# Nanobody mutants against the RimM PRC barrel

The target was the PRC barrel domain of the ribosome maturation factor RimM from Lawsonia intracellularis.

Target sequence: SNESYLCDLLGFSVVLDNTDEVIGKLEYVSFPGGQELWSIITPEGKEVLLPAIPEFVLEVDTNAQLIRINPPKGL

Starting nanobody: QVQLQESGGGLVQAGGSLRLSCAASGFTGIFDFMGWYRQAPGKEREFVAAILKDGTEMYADSVKGRFTISRDNAKNTVYLQMNSLKPEDTAVYYCAADHKSGSYYDDYWGQGTQVTVSS

In silico complex, binder last:
Amino acid sequence: SNESYLCDLLGFSVVLDNTDEVIGKLEYVSFPGGQELWSIITPEGKEVLLPAIPEFVLEVDTNAQLIRINPPKGL
Amino acid sequence: QVQLQESGGGLVQAGGSLRLSCAASGFTGIFDFMGWYRQAPGKEREFVAAILKDGTEMYADSVKGRFTISRDNAKNTVYLQMNSLKPEDTAVYYCAADHKSGSYYDDYWGQGTQVTVSS
Repeated sequence: SNESYLCDLLGFSVVLDNTDEVIGKLEYVSFPGGQELWSIITPEGKEVLLPAIPEFVLEVDTNAQLIRINPPKGL
Repeated sequence: QVQLQESGGGLVQAGGSLRLSCAASGFTGIFDFMGWYRQAPGKEREFVAAILKDGTEMYADSVKGRFTISRDNAKNTVYLQMNSLKPEDTAVYYCAADHKSGSYYDDYWGQGTQVTVSS
């Protein structure tokens, strides 16, 4: 169920909520401690690891294939 | 073979401090992600704090300014300094780690350590 839904999100564009800047694409999801950890790959090939909690992941738009995030400062 | 071992939990009065440690054994590299999650009775496990391989620190809003995460890569150990503890911080705290192996991640977690904050 949740894993099936998450597989559908792979490849979605990830954008910053405040600027609409494209961070990258959701490449992989892992589950340390049973909680979603998202691997986002930037266009430069850098990996950004982000816990998928409501404080960080604000919106998933399946029609636009977009994910809006508010990550910790410095990402 | 990889094992995460938490320590440092206990009973403390509100306003007090605790330092949690999590040591990894059976792993020779540097984890891409090391962090802490917690679970209070009757609640879902929630993210607390994490530190990435490059040193980037992440905190849940509920602990920002009170908790500090750090890591010692030589010992494969992550620490959580918890200050200004509140009864709401009462939970089992779980250490978690993640390592990229080729095109996928190996994820690990420990057995947990109890933190009880009395009012």

The site combined strands and loops. The target's strands presented nonpolar Leu37, Leu49 and Pro51 alongside Tyr28, Ser30, Ser39 and acidic Glu47. The target's loops added the stretch from Phe31 to Gln35, as well as Ile53, Glu55, Phe56 and Pro72 to Gly74.

All structures were model-generated, and effects on binding were predicted from them, not measured. Numbering is sequential along each chain and follows no antibody scheme. Residues belong to the nanobody unless assigned to the target. Each mutant was compared with the baseline, the best design up to that point.

## CDR2 and CDR3 along the target's strands

D54W+E57I was predicted to bind worse than the starting baseline. In CDR2, Asp54 had made no lasting contact and Glu57 had only grazed target Pro72. Trading both acids for nonpolar side chains left no reliable bound pose, a loss that the sparse original contacts did not explain.

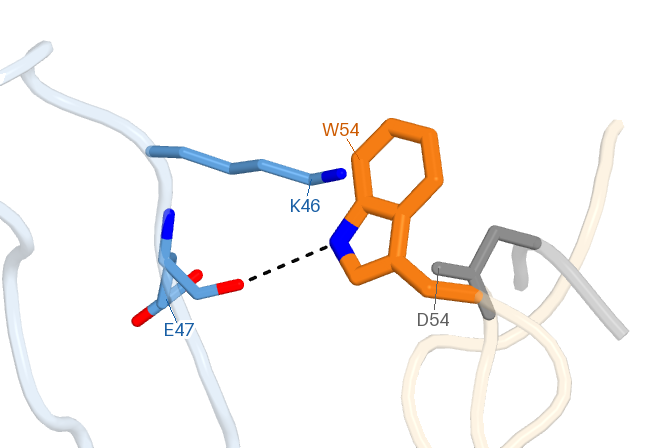
D54W is shown with target Lys46 and Glu47, the old side chain in gray, the new one in orange and target residues in blue. Only one of the repeated predictions is pictured each time, with dashes for its possible hydrogen bonds; the text counts only contacts that most of the models share.

Predicted affinity was lower for M58T+Y105M. Met58 in CDR2 had rested on target Pro51 and Pro72, while Tyr105 in CDR3 had covered target Tyr28, Ser30, Glu47 and Leu49 and hydrogen-bonded to that glutamate. The mutant could not be placed with confidence. Threonine may have been too short to reach the prolines, but either change could have been responsible.

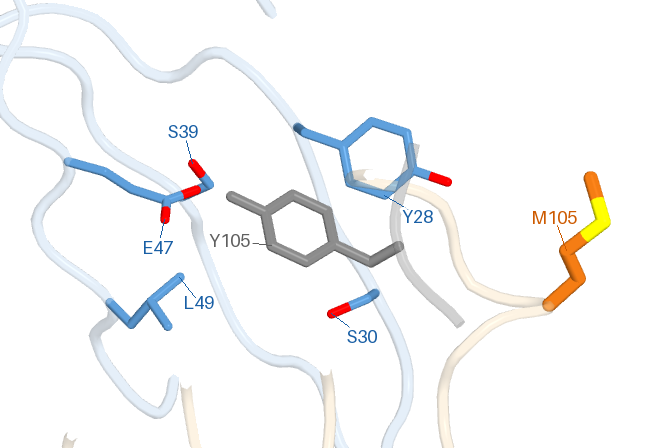
Y105M is laid onto the earlier design's pose, with target Tyr28, Ser30, Ser39, Glu47 and Leu49.

Y59L left predicted affinity about the same and was not kept. Tyr59 in CDR2 had brushed target Phe56, and leucine made similarly faint contact with target Glu55 and Phe56. The aromatic ring appeared to contribute little at this edge.

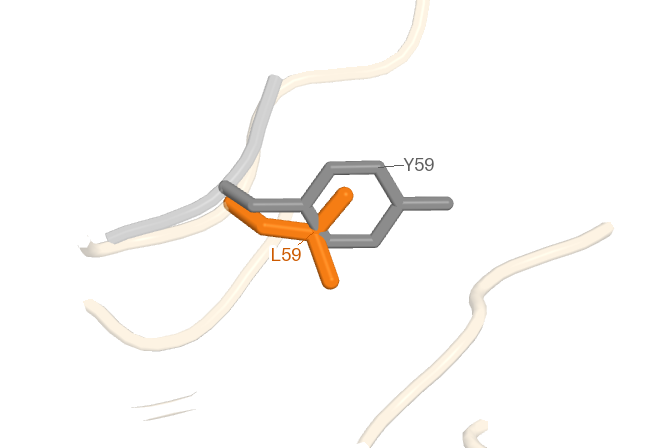
Y59L is shown with no target residue close enough to draw.

The CDR3 mutant Y105W+Y108F was predicted to bind worse. Tyr105 had lain across the strands, its hydrogen bond going to target Glu47, whereas Tyr108 had only skimmed target Pro32 and Gly33. No dependable pose emerged. The larger indole may have fitted poorly, although its effect was not isolated.

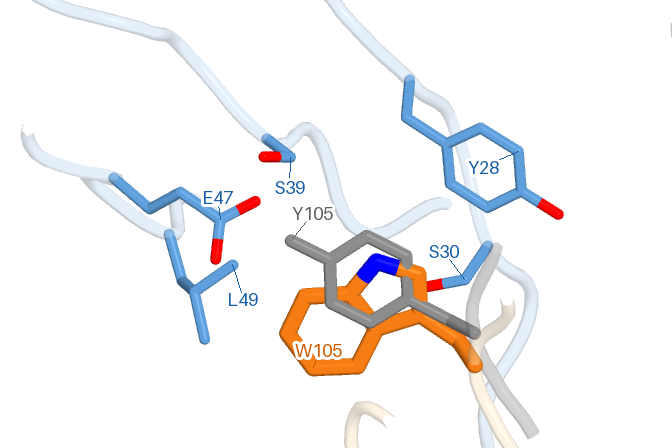
Y105W is shown among target Tyr28, Ser30, Ser39, Glu47 and Leu49.

M58L+Y105Q lowered predicted affinity. It altered both the methionine lying on target Pro51 and Pro72 and the tyrosine on the strands, and its new contacts were uncertain. Leucine is nonpolar like methionine but shorter and branched, so shape at position 58 may have mattered, as may the glutamine.

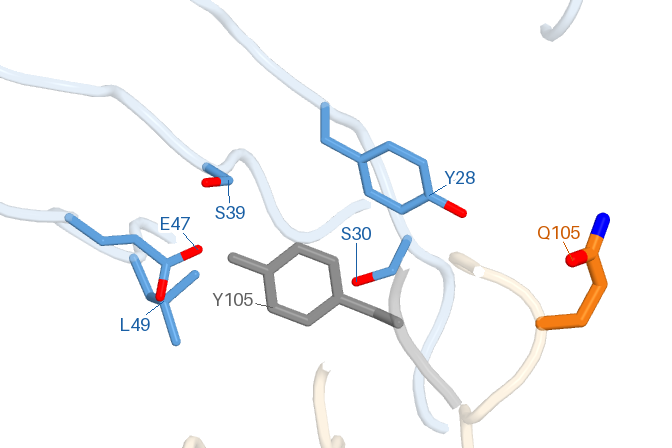
Y105Q is overlaid on the earlier design's pose beside target Tyr28, Ser30, Ser39, Glu47 and Leu49.

## CDR3 and the target's prolines

A96H was predicted to bind worse. At the base of CDR3, the methyl group of Ala96 had sat against target Pro32. Histidine gave no trustworthy pose, which suggested too little room for a ring there.

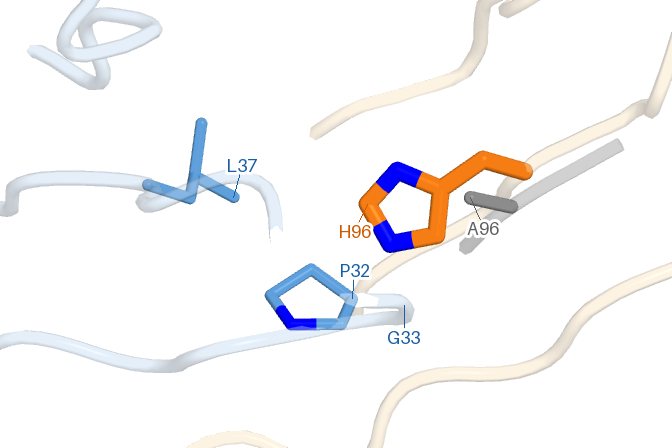
A96H is shown with target Pro32, Gly33 and Leu37.

With K100L, predicted affinity fell. Lys100 in CDR3 had made only marginal contact with target Glu47, and the mutant's placement was unresolved. Opposite charges attract without tight packing, so leucine may have removed a useful pull toward the acid.

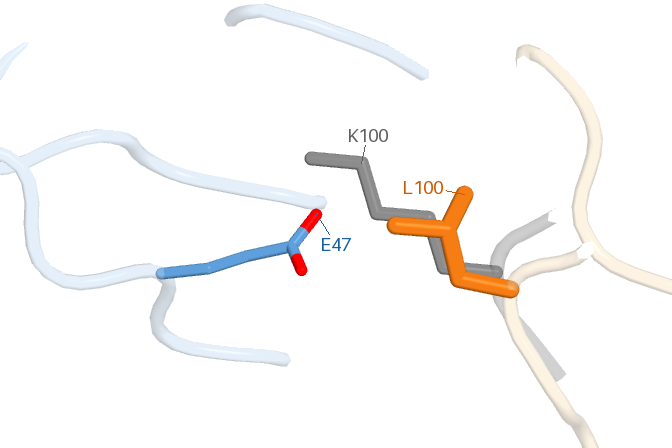
K100L is shown beside target Glu47.

A96I also had lower predicted affinity. Isoleucine preserved the nonpolar character of the alanine facing target Pro32, yet no convincing complex formed. Together with the histidine result, this pointed to size as the likely constraint.

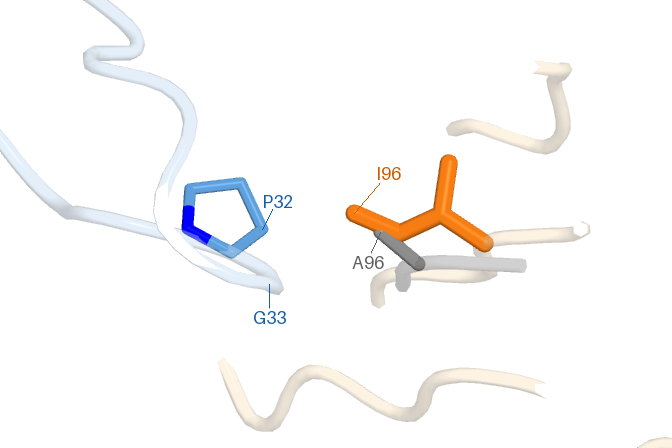
A96I is shown with target Pro32 and Gly33.

M58T+D98V was predicted to bind worse, so the starting design remained the baseline. Asp98 in CDR3 had hydrogen-bonded to target Ser30 and leaned on target Leu37. Valine's side chain cannot make that bond, and threonine offers less reach than Met58 toward target Pro51 and Pro72. The pose was uncertain, and either loss could have counted.

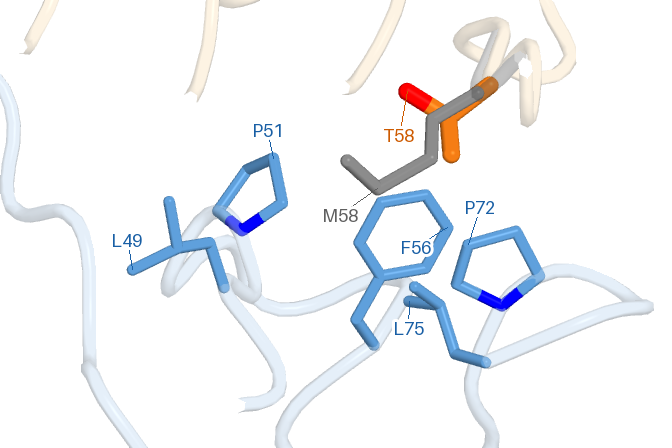
M58T is shown with target Leu49, Pro51, Phe56, Pro72 and Leu75.

## CDR1 and CDR2 on the nonpolar patch

F33Y was predicted to bind better and became the baseline. Phe33 in CDR1 had lain against target Pro32 and Leu37. Tyrosine kept those contacts and also reached target Pro51, while framework Phe47 lost contact with target Phe56. Aromatic rings pack well against proline, and a better seating of this ring may have helped. No hydrogen bond from the new hydroxyl to the target was seen.

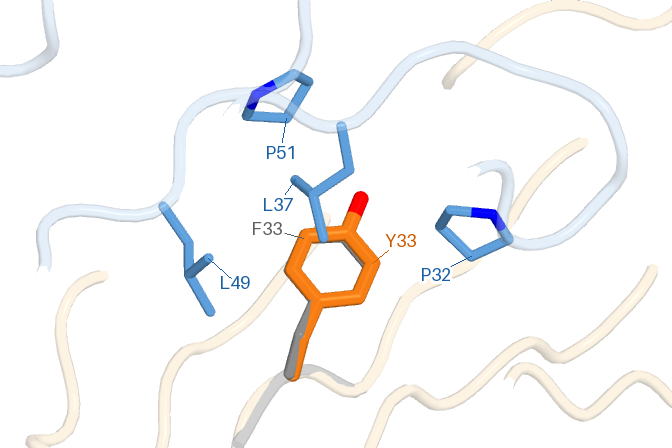
F33Y is shown among target Pro32, Leu37, Leu49 and Pro51.

Predicted affinity was far lower with M58W. In the new baseline, Met58 had nestled against target Pro51, Phe56 and Pro72, but the tryptophan mutant found no reliable pose. A flexible methionine can follow such an uneven surface, whereas a broad, rigid indole probably crowded it.

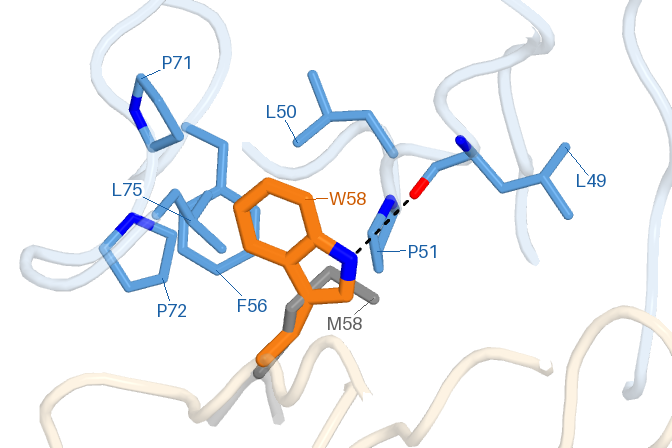
M58W is shown with nearby target residues, including Leu49, Pro51, Phe56 and Pro72.

## CDR3 at the polar edge

Y105R raised predicted affinity and was carried forward with F33Y. Arginine retained the tyrosine's packing against target Tyr28, Ser30 and Leu49, and replaced the hydrogen bond to target Glu47 with a salt bridge. Its long chain and charged tip plausibly suited this mixed surface. However, Lys100 lost the salt bridge it had by then formed with the same glutamate, so the gain could not simply be assigned to charge pairing.

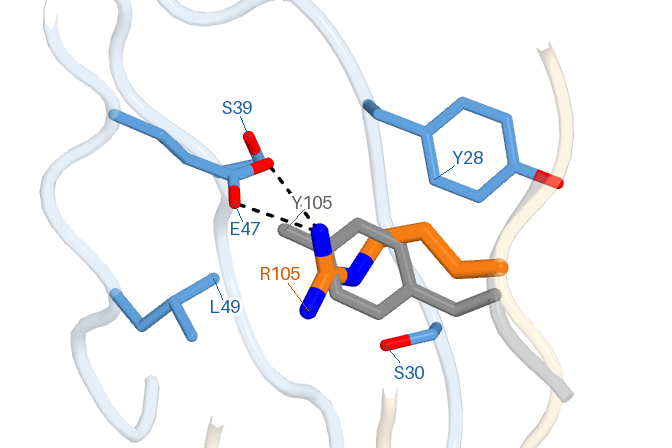
Y105R is shown with target Tyr28, Ser30, Ser39, Glu47 and Leu49.

D98H+Y104S was predicted to bind better, and both changes joined the baseline. Like the aspartate, His98 hydrogen-bonded to target Ser30 and lay against target Pro32 and Leu37. Tyr104 had grazed target Tyr28, whereas serine made no persistent contact. Meanwhile, Arg105 gained a hydrogen bond to target Ser39 and stopped packing against target Leu49. A largely neutral ring may be easier to bury beside proline and leucine than a carboxylate, but neither change was tested alone.

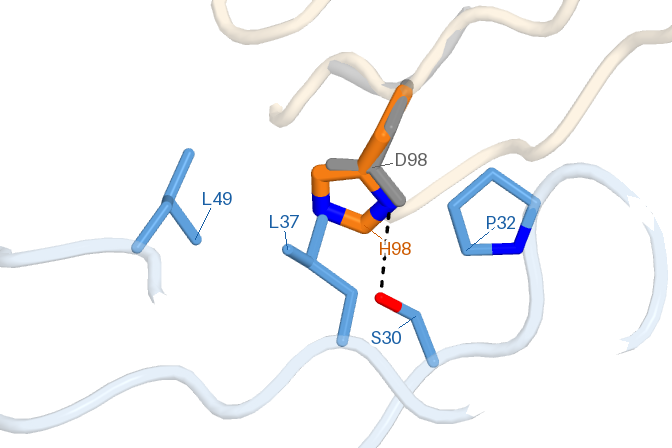
D98H is shown with target Ser30, Pro32, Leu37 and Leu49.

H98K+D107F was predicted to bind far worse. His98 had bonded to target Ser30, and Asp107 in CDR3 had hydrogen-bonded to the backbone of target Phe31 while resting against that residue and target Pro32. The mutant had no credible pose. Phenylalanine's side chain cannot supply the backbone bond, and lysine may have put a charge into partly nonpolar surroundings. Either could have accounted for the drop.

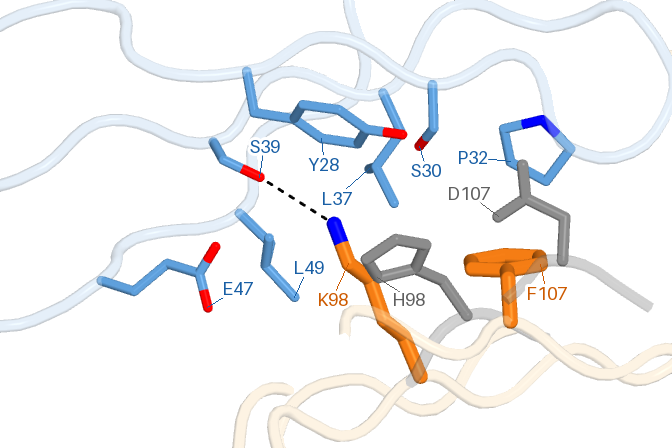
H98K+D107F is shown with target residues including Tyr28, Ser30, Pro32, Leu37 and Glu47.

## The nonpolar patch and its rim

Y33E sharply lowered predicted affinity. Tyr33 had spanned target Pro32, Leu37 and Pro51, and with glutamate the bound arrangement became uncertain. The likely cost was losing the ring and bringing an acid against side chains that could not compensate for its charge.

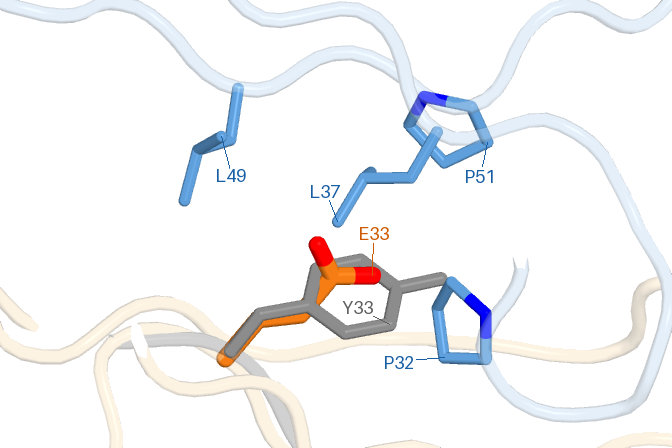
Y33E is laid onto the earlier design's pose, with target Pro32, Leu37, Leu49 and Pro51.

R105I was predicted to bind about as well as the baseline, which kept its arginine. Isoleucine stayed against target Tyr28 but gave up the hydrogen bond to target Ser39 and the salt bridge to target Glu47. His98 and Lys100 both gained packing against target Tyr28, with His98 also hydrogen-bonding to it. These contacts may have compensated, and the salt bridge appeared dispensable.

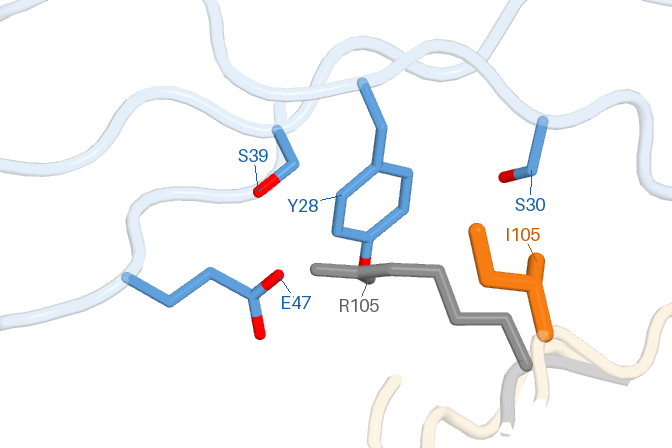
R105I is shown with target Tyr28, Ser30, Ser39 and Glu47.

T56I+R105H made little difference to predicted affinity and was not adopted. Thr56 in CDR2 had skimmed target Lys73 and Gly74, whereas isoleucine settled against target Gly74 and Leu75. His105 kept contact with target Tyr28 without arginine's polar bonds, and Asp107 gained packing against target Ser30. The changes may have offset each other, or each may have been nearly neutral.

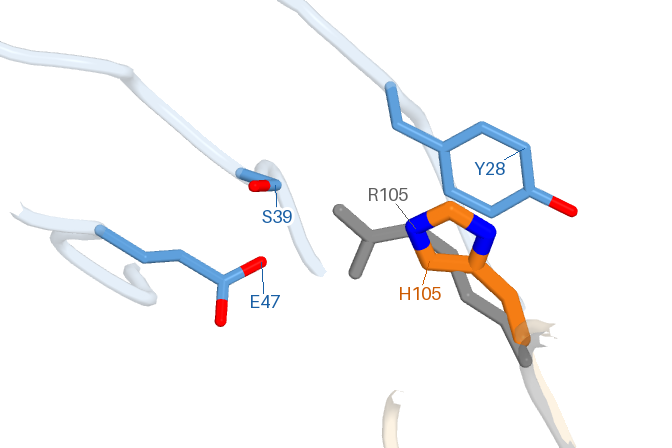
R105H is shown beside target Tyr28, Ser39 and Glu47.

Predicted affinity was essentially unchanged for Y33F+L52V, and the baseline stood. Here phenylalanine matched tyrosine's contacts with target Pro32, Leu37 and Pro51. In CDR2, Leu52 had pressed against target Leu49, while the shorter valine only brushed target Leu49 and Leu75. In this background, the ring at position 33 seemed sufficient without its hydroxyl.

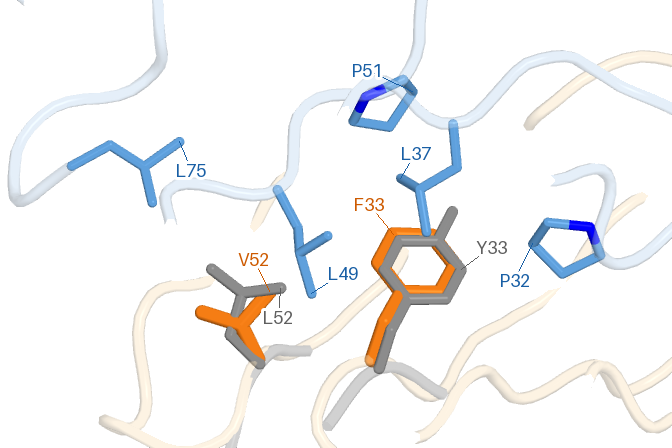
Y33F+L52V is shown with target Pro32, Leu37, Leu49, Pro51 and Leu75.

Y33A+D107N was predicted to bind far worse. Alanine lost the ring's packing and only grazed target Leu37 and Leu49. Asn107 hydrogen-bonded to target Ser30 instead of the target Phe31 backbone, and no longer lay against target Pro32. Framework Arg45 lost its hydrogen bonds to target Gly33 and Gln35, and Ala96 shifted from target Pro32 to Phe31. New contacts from framework Tyr37 and Phe47 to target Gln35 evidently did not compensate. Together, the changes appeared to disturb the fit around this target loop.

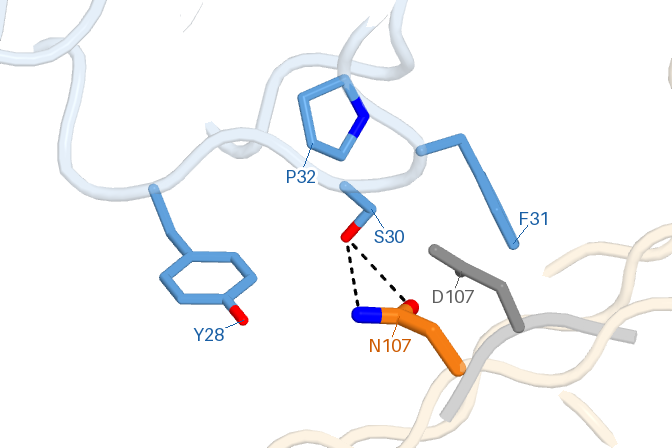
D107N is shown with target Tyr28, Ser30, Phe31 and Pro32.

## The whole interface

The best design carried F33Y+D98H+Y104S+Y105R. It was predicted to bind far better than the start, with a confidently modelled interface.

Final nanobody: QVQLQESGGGLVQAGGSLRLSCAASGFTGIFDYMGWYRQAPGKEREFVAAILKDGTEMYADSVKGRFTISRDNAKNTVYLQMNSLKPEDTAVYYCAAHHKSGSSRDDYWGQGTQVTVSS

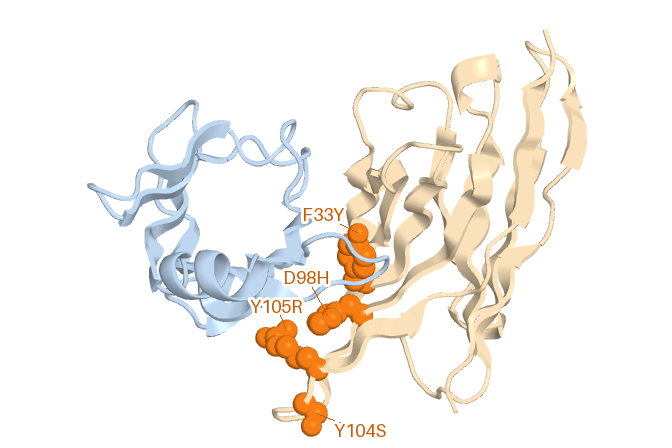
The whole final complex is shown with the target in pale blue, the nanobody in pale orange and side chains that differ from the start as orange spheres.

The predictions favored a close fit around target Pro32 and the neighboring nonpolar patch. That meant an aromatic ring at position 33, a small alanine at 96 and a flexible methionine at 58. The best design also had histidine at 98 bonding to target Ser30, introduced together with Ser104, and aspartate at 107 bonding to the target backbone. Framework Tyr37, Arg45, Phe47 and Trp109 supported the interface but were never varied. Also untested were Asp32 and Asp61, which lay near the like charges of target Glu47 and Glu55, respectively.

The rim was more permissive. At position 105, the predictions preferred arginine to tyrosine, yet isoleucine later matched arginine, as did histidine alongside T56I, and all kept contact with target Tyr28. They disfavored extra bulk at 96, tryptophan at 58, an acid at 33 and, in the starting background, leucine in place of Lys100. Replacing Asp107 also looked risky, although it was only ever changed together with another interface residue.